The target is a fimbrial protein from Escherichia, possibly a single domain of it.

Target sequence: MSRFRNSAFMFILSIIAFKSIAGQNATLDMSAEIIQGTCDISFPEGGTIQMGSIDPSPLIGTNQNTTAIHKFAIRAACTGLLNATGTPGIRVSGKTIQSSAGKIFRDDSSSSTGFGIVVAPDKNSGISWGDLKGNGDILGFTGFNPGGTGKVNNDIKMSAAVACGSASECTSQKLKAGSINASIVFSFNYH

Starting minibinder sequence: MEEDEDEDDGYGYPLFIFAYIAFKKDENGNLYYDEEQEEEMEEEYEEMVQEQLEEFMRRRRRR

Backbone model:
Amino acid sequence: MSRFRNSAFMFILSIIAFKSIAGQNATLDMSAEIIQGTCDISFPEGGTIQMGSIDPSPLIGTNQNTTAIHKFAIRAACTGLLNATGTPGIRVSGKTIQSSAGKIFRDDSSSSTGFGIVVAPDKNSGISWGDLKGNGDILGFTGFNPGGTGKVNNDIKMSAAVACGSASECTSQKLKAGSINASIVFSFNYH
Amino acid sequence: MEEDEDEDDGYGYPLFIFAYIAFKKDENGNLYYDEEQEEEMEEEYEEMVQEQLEEFMRRRRRR
Repeated sequence: MSRFRNSAFMFILSIIAFKSIAGQNATLDMSAEIIQGTCDISFPEGGTIQMGSIDPSPLIGTNQNTTAIHKFAIRAACTGLLNATGTPGIRVSGKTIQSSAGKIFRDDSSSSTGFGIVVAPDKNSGISWGDLKGNGDILGFTGFNPGGTGKVNNDIKMSAAVACGSASECTSQKLKAGSINASIVFSFNYH
Repeated sequence: MEEDEDEDDGYGYPLFIFAYIAFKKDENGNLYYDEEQEEEMEEEYEEMVQEQLEEFMRRRRRR
């Protein structure tokens, strides 16, 4: 009667498997970088706007008006867009006043009531309500070149302002003095 | 509410904006500008802005 007790050969193969994991990722990463470029978003004038004290009287009883216009710039520093296949853009997001259809940015830390921040591409004529970029909107800009070579800065001129929305929202009964705190996020994306 | 999911397509860059609305209500509820209130709060406004900026940065870093 023969006895078969040959379990020793499986132990050696287990050790070899741990050495081959690290080398596979480099090839994939190179291929991904050739397909599409990207942009780094920054604020060349700083990531904080302090508007100071605001007189709300131009807004009271008015419809979709703005006050305290402050200019800022968004910088998109882009590389590798020469081979891009989508449309590059900047998604705008943040917490908004519910009655504003996503147009008026306001964080819950604000102590005022009914006031928030609106943003739009800068224009000499001031801010038009139709030009506002709200939560979920895409910001483009003139002269953005998806086919550029090397890292290229693209500056988008913007305006920020204080608003309270429709005439029915901009009433003494609904408005209260206090702070406005807003955080507006700008993200590079293809769309 | 999962607001982080709205940012999944790319890493976003926040702009922080601070303002203070300075006005009072008269006995009829009409609003008027209160320059005295702004002057009294100037130092407190700067401290509030710094505190809120630190809080925004903390919330950005949470998981």

All structures and binding effects described here are computed, not measured.

## Mutant 1: A19→G + I21→L + Y45→E

The template, the best design so far, is initially the starting minibinder. In its first strand, A19 packs against target M51 and I180, and I21 against target I54, P56, F115, A177 and I180. Its helix residue Y45 hydrogen-bonds to the backbone of target G52.

Predicted binding by this mutant trails that of the template, which is retained. No reliable pose emerges. Lost nonpolar packing or the lost tyrosine hydrogen bond could be responsible, but the replacements cannot be separated here.

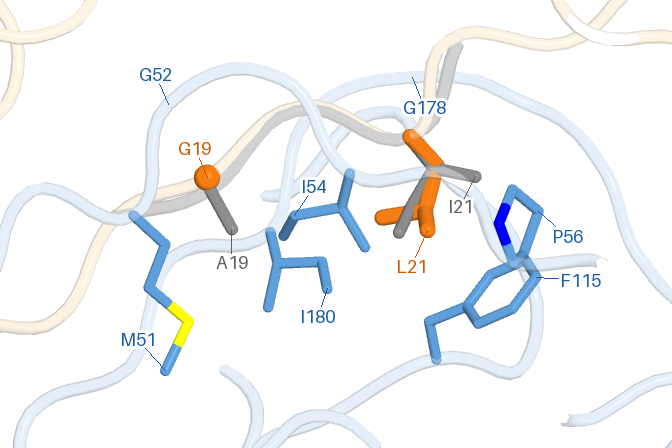
I21→L and A19→G near target M51, I54, F115 and I180, with old side chains in gray, new ones in orange and target residues in blue. Here and below, any dashes link polar atoms that lie close in one sampled model; a bond that most other predictions lack is treated as absent in the text.

## Mutant 2: A19→G

This replacement alone removes the methyl group that touches target M51 and I180. Applied to the template, it is predicted to be roughly binding-neutral, and it is not carried forward.

G19 keeps the backbone hydrogen bond to target I180. Binder I17 gains contact with target I184, Y20 shifts its packing, and A22 loses its backbone bond to target I54. The methyl group appears dispensable, so its removal alone is unlikely to explain mutant 1.

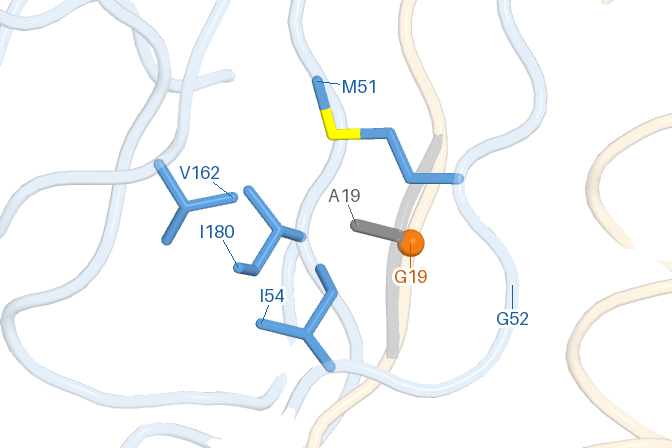
A19→G with target M51, G52, I54, V162 and I180.

## Mutant 3: G10→P

Binder G10 lies in the loop before the first strand and has no persistent target contact. Against the template, G10→P is computed to bind more weakly, and glycine stays.

Proline makes no steady contact either, while binder A22 loses its bond to target I54 and Y45 leaves target G52. Proline restricts the backbone and might alter how the binder seats, but the local contacts do not explain these distant losses.

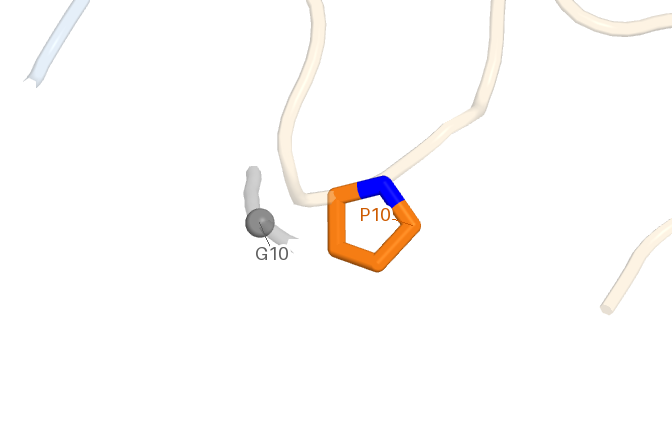
G10→P, with the old binder superposed on the new pose and no target residue near enough to be drawn.

## Mutant 4: A19→S + F23→L

Binder A19 faces target M51 and I180, and F23, just beyond the strand, rests on target P56, F115, L175, K176 and A177. Relative to the template, the pair makes a poorer predicted binder and is discarded.

The complex cannot be modelled with confidence. Serine brings a hydroxyl into nonpolar surroundings, and leucine offers less surface than a phenyl ring. Either could account for the decline.

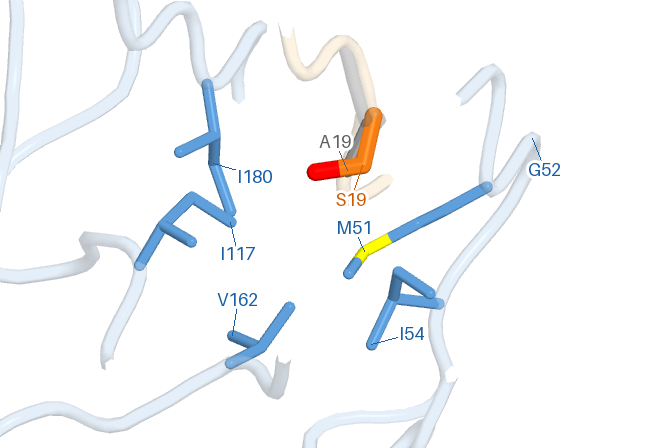
A19→S with target M51, I54, I117, V162 and I180.

## Mutant 5: F18→D

Binder F18 packs against target T48 and N181, while its backbone pairs with target I49 and M51. With F18→D applied, binding is expected to be reduced, so the template stands.

No dependable pose is found. Aspartate is short, charged and poorly suited to strands, so it probably both removes the ring's packing and weakens the backbone pairing.

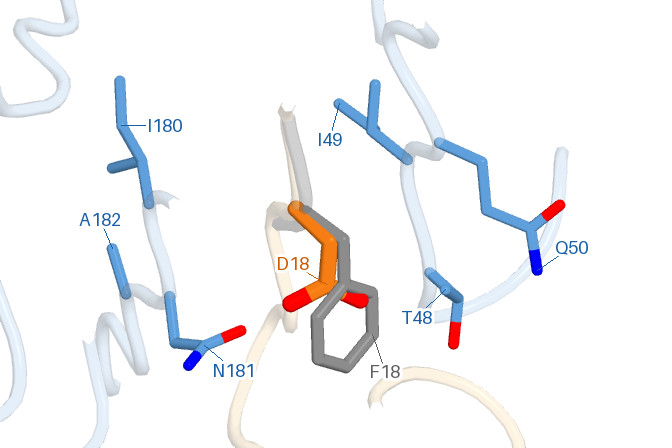
F18→D with target T48, I49, Q50 and N181.

## Mutant 6: E7→R + F16→Q + F18→S

Binder E7 is a loop residue with no lasting target contact. F16 touches target S183 and pairs with the backbone of G47 and I49, and F18 lies on target T48 and N181. Modelled binding by the mutant falls below that of the template, and none of the replacements is kept.

The pose is again uncertain. Exchanging both rings for polar groups plausibly strips packing from this face of the strand, in line with mutant 5, although the charge reversal may contribute.

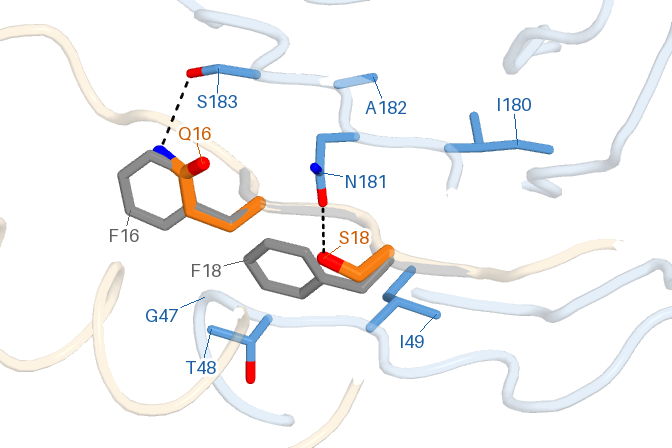
F18→S and F16→Q with target G47, T48, I49, N181 and S183.

## Mutant 7: D9→L + F18→I + E38→T

Binder D9 only grazes target R91, F18 covers target T48 and N181, and E38, in the helix, packs against target S53. Applied to the template, the combination disfavors predicted binding and is dropped.

I18 preserves the backbone pairing but not the side-chain packing. L9 has no stable contact, and T38 scarcely reaches target S53. Binder F16 picks up target T48, but helix residues Y45, V49 and Q52 lose packing. Hydrophobicity alone may not substitute for the ring at position 18, though that replacement is not isolated.

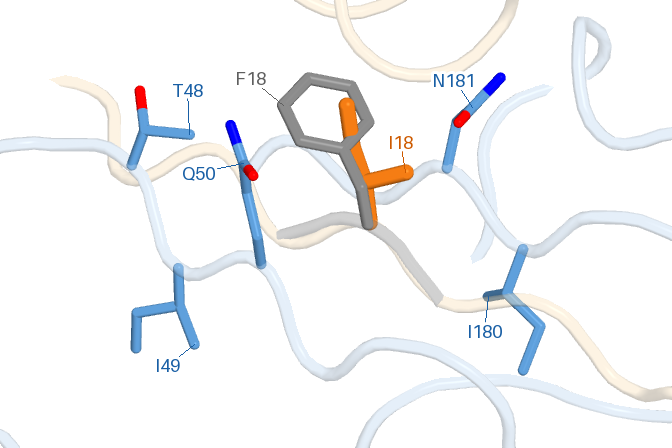
F18→I with target T48, I49, Q50 and N181.

## Mutant 8: L31→M

Binder L31, in the third strand, packs against target I60 and S172. Compared with the template, L31→M is about equivalent in predicted binding, and leucine is retained.

Methionine touches the same residues, which suggests that this site accepts another nonpolar side chain of similar size.

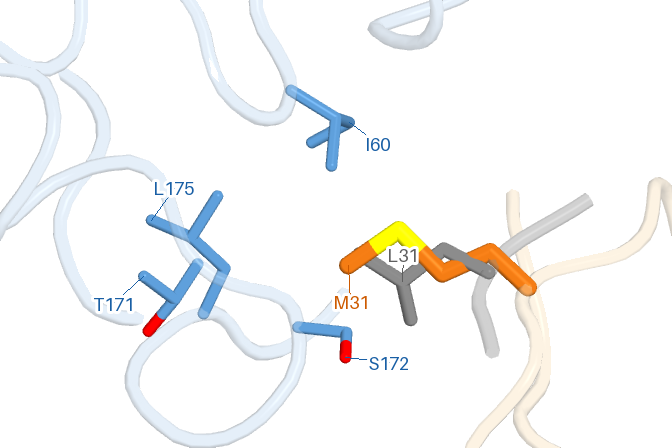
L31→M with target I60, T171, S172 and L175.

## Mutant 9: F23→Y

The replacement adds a hydroxyl to the ring that sits among target P56, F115, L175, K176 and A177. Relative to the template, it yields a poorer binder in the prediction and is not adopted.

Of these partners, Y23 keeps only P56. Binder A19 gains packing on target I54, but A22 loses its backbone bond there and F56 loses target D107 and S183. The hydroxyl probably cannot be accommodated and displaces the ring. Together with mutant 4, this suggests a site that fits phenylalanine closely.

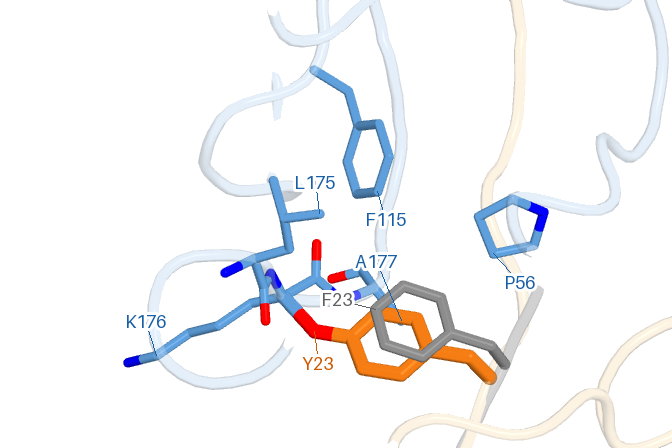
F23→Y with target P56, F115, L175, K176 and A177.

## Mutant 10: I21→L + E42→K + M48→I

Binder I21 sits among target I54, P56, F115, A177 and I180. In the helix, E42 has no regular target contact and M48 touches target S179. With these replacements applied, binding is presumably enhanced according to the model, and the mutant becomes the template.

L21 keeps its backbone bond to target G178 and all its packing partners except A177. K42 makes no steady contact, and I48 brushes target N181. Binder I17 gains target I184 and A19 gains I54, while F18 loses target N181 and Y20 trades G178 and S179 for G52. The strand may seat better, but no single replacement can be credited. Leucine at position 21, also present in mutant 1, is evidently tolerated in this context.

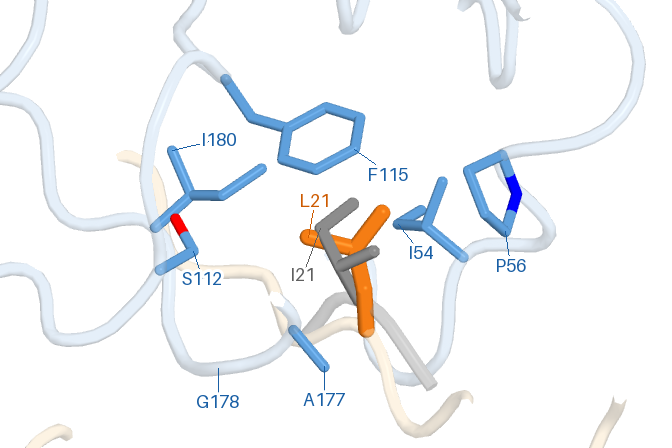
I21→L with target I54, P56, F115, A177 and I180.

## Mutant 11: I17→F + L21→Y

Binder I17 packs against target I49, M51, I117 and I184, and L21 against target I54, P56, F115 and I180. Predicted binding by this mutant falls far short of the template's, and both replacements are rejected.

No credible pose results. Both side chains face the target's hydrophobic interior, where aromatic rings are probably too bulky and a hydroxyl is costly to bury. Their separate contributions are unknown.

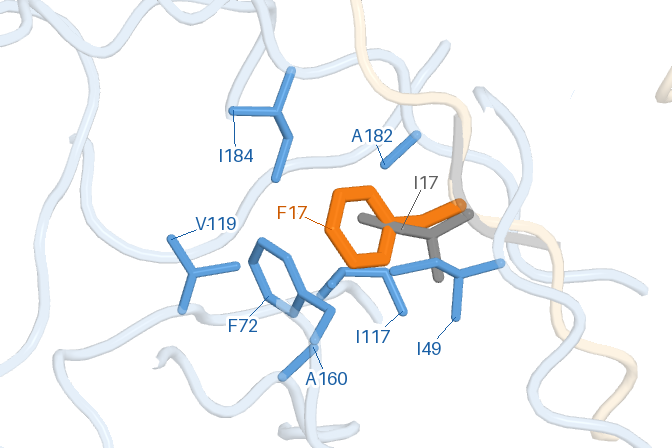
I17→F with target I49, F72, I117, A182 and I184.

## Mutant 12: L31→N

Binder L31 contacts target I60 and S172. Applied to the template, L31→N strongly disfavors binding in the model, and the template is unchanged.

Asparagine holds no steady contact, and nearby binder G29 loses its hydrogen bond to target S172. Binder I17 and A19 also lose their packing on target I184 and I54, respectively, although F18 regains N181. Since methionine is tolerated, a nonpolar side chain is probably needed to hold this part of the binder against target I60.

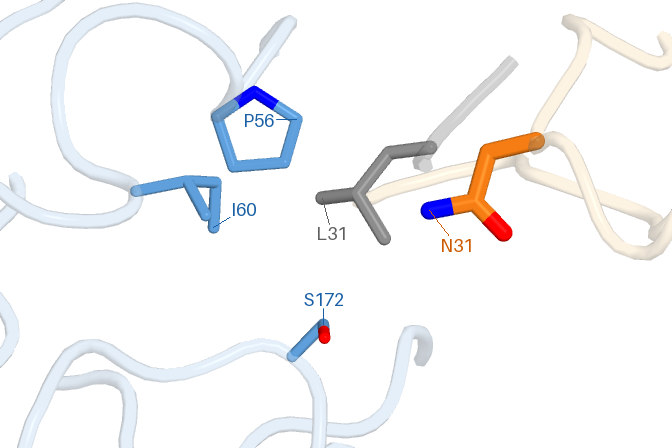
L31→N with target P56, I60 and S172.

## Mutant 13: L31→I

Here the leucine facing target I60 and S172 is exchanged for its β-branched isomer. Against the template, L31→I is predicted to bind more strongly, and it is carried forward.

I31 only lightly touches target P56, I60 and S172, so the contacts do not explain the gain. Isoleucine remains nonpolar and generally favors strand conformations, which might steady the binder's third strand.

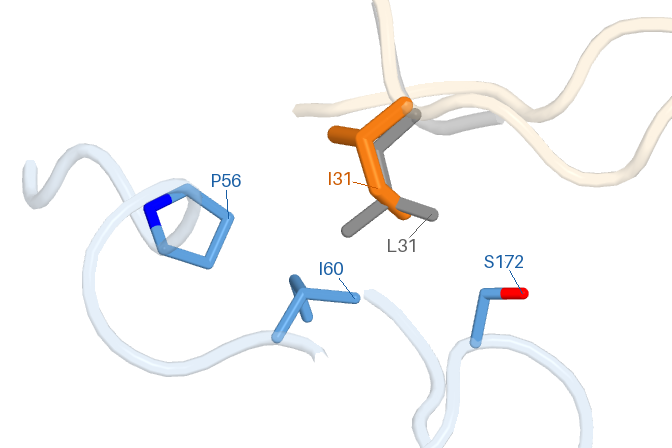
L31→I with target P56, I60 and S172.

## Mutant 14: G12→K

Binder G12, just before the first strand, skims target V185, F186 and S187. Relative to the template, G12→K gives a roughly equivalent predicted binder and is not kept.

Lysine makes only marginal contact with target V185 and S187. Neighboring binder Y13 loses its packing on target I41 and F43 and its backbone bond to F186. This end of the strand therefore seems to contribute relatively little.

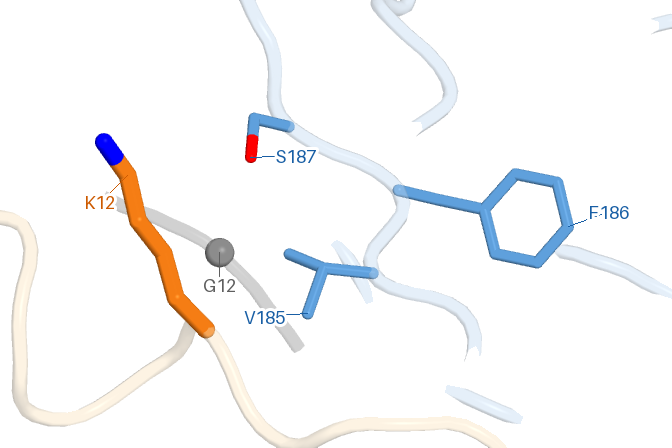
G12→K with target V185, F186 and S187.

## Mutant 15: Y13→E + M41→L

Binder Y13 packs against target I41 and F43 and pairs with the backbone of F186. Binder M41, in the helix, touches target A177 and G178. With both replacements applied, predicted binding is enhanced, and the mutant becomes the template.

E13 keeps the contacts of the tyrosine, presumably packing through its methylene groups. L41 retains only target G178, and binder F18 regains target N181. These small shifts do not clearly explain the gain or assign it to either replacement.

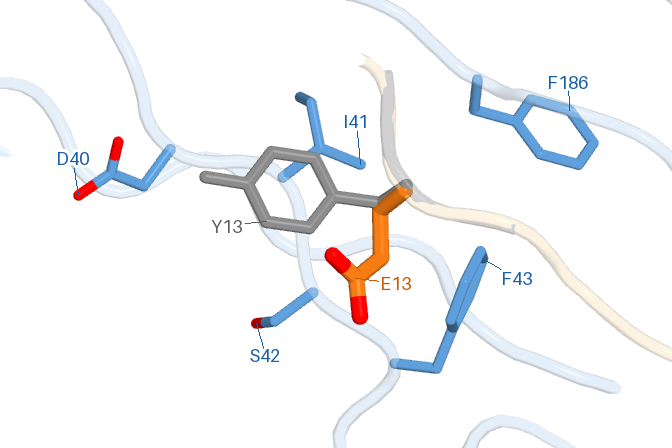
Y13→E with target D40, I41, S42, F43 and F186.

## Final design and target preferences

Mutant 15 is the best design overall, carrying Y13→E + I21→L + L31→I + M41→L + E42→K + M48→I. It has a confidently modelled interface and is predicted to bind far better than the starting minibinder.

Final sequence: MEEDEDEDDGYGEPLFIFAYLAFKKDENGNIYYDEEQEEELKEEYEEIVQEQLEEFMRRRRRR

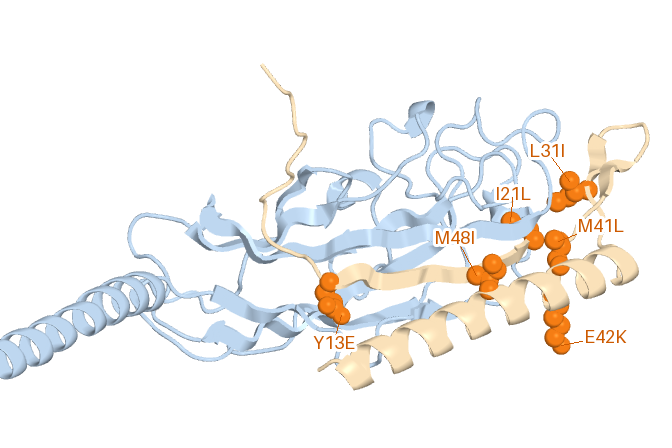
The final complex, with the target in pale blue, the binder in pale orange and side chains that differ from the start as orange spheres.

The predictions favor a binder strand, residues 13–21, whose backbone pairs with target G47–I54 on one side and G178–F186 on the other. Its inward face carries aliphatic side chains: L15 near target F43, F72 and F186, I17 near target I49, M51 and I117, a small residue at 19, and leucine or isoleucine at 21 near target I54 and F115. On the opposite face, the favored designs keep F16 and F18, the latter over target T48 and N181. Position 13 needs no ring.

Beyond the strand, the predictions favor binder F23 against target P56 and F115, and a nonpolar residue at 31, preferably isoleucine, against target I60. In the final model, binder K25 and G29 hydrogen-bond to target S172, and helix residues E38 and Y45 to target S53 and G52, respectively.

The replacements to avoid on this evidence are aspartate at 18, tyrosine at 23, asparagine at 31 and proline at 10. Aromatic residues at 17 and 21, and serine or isoleucine at 18, are also suspect, although they are tested only in combination.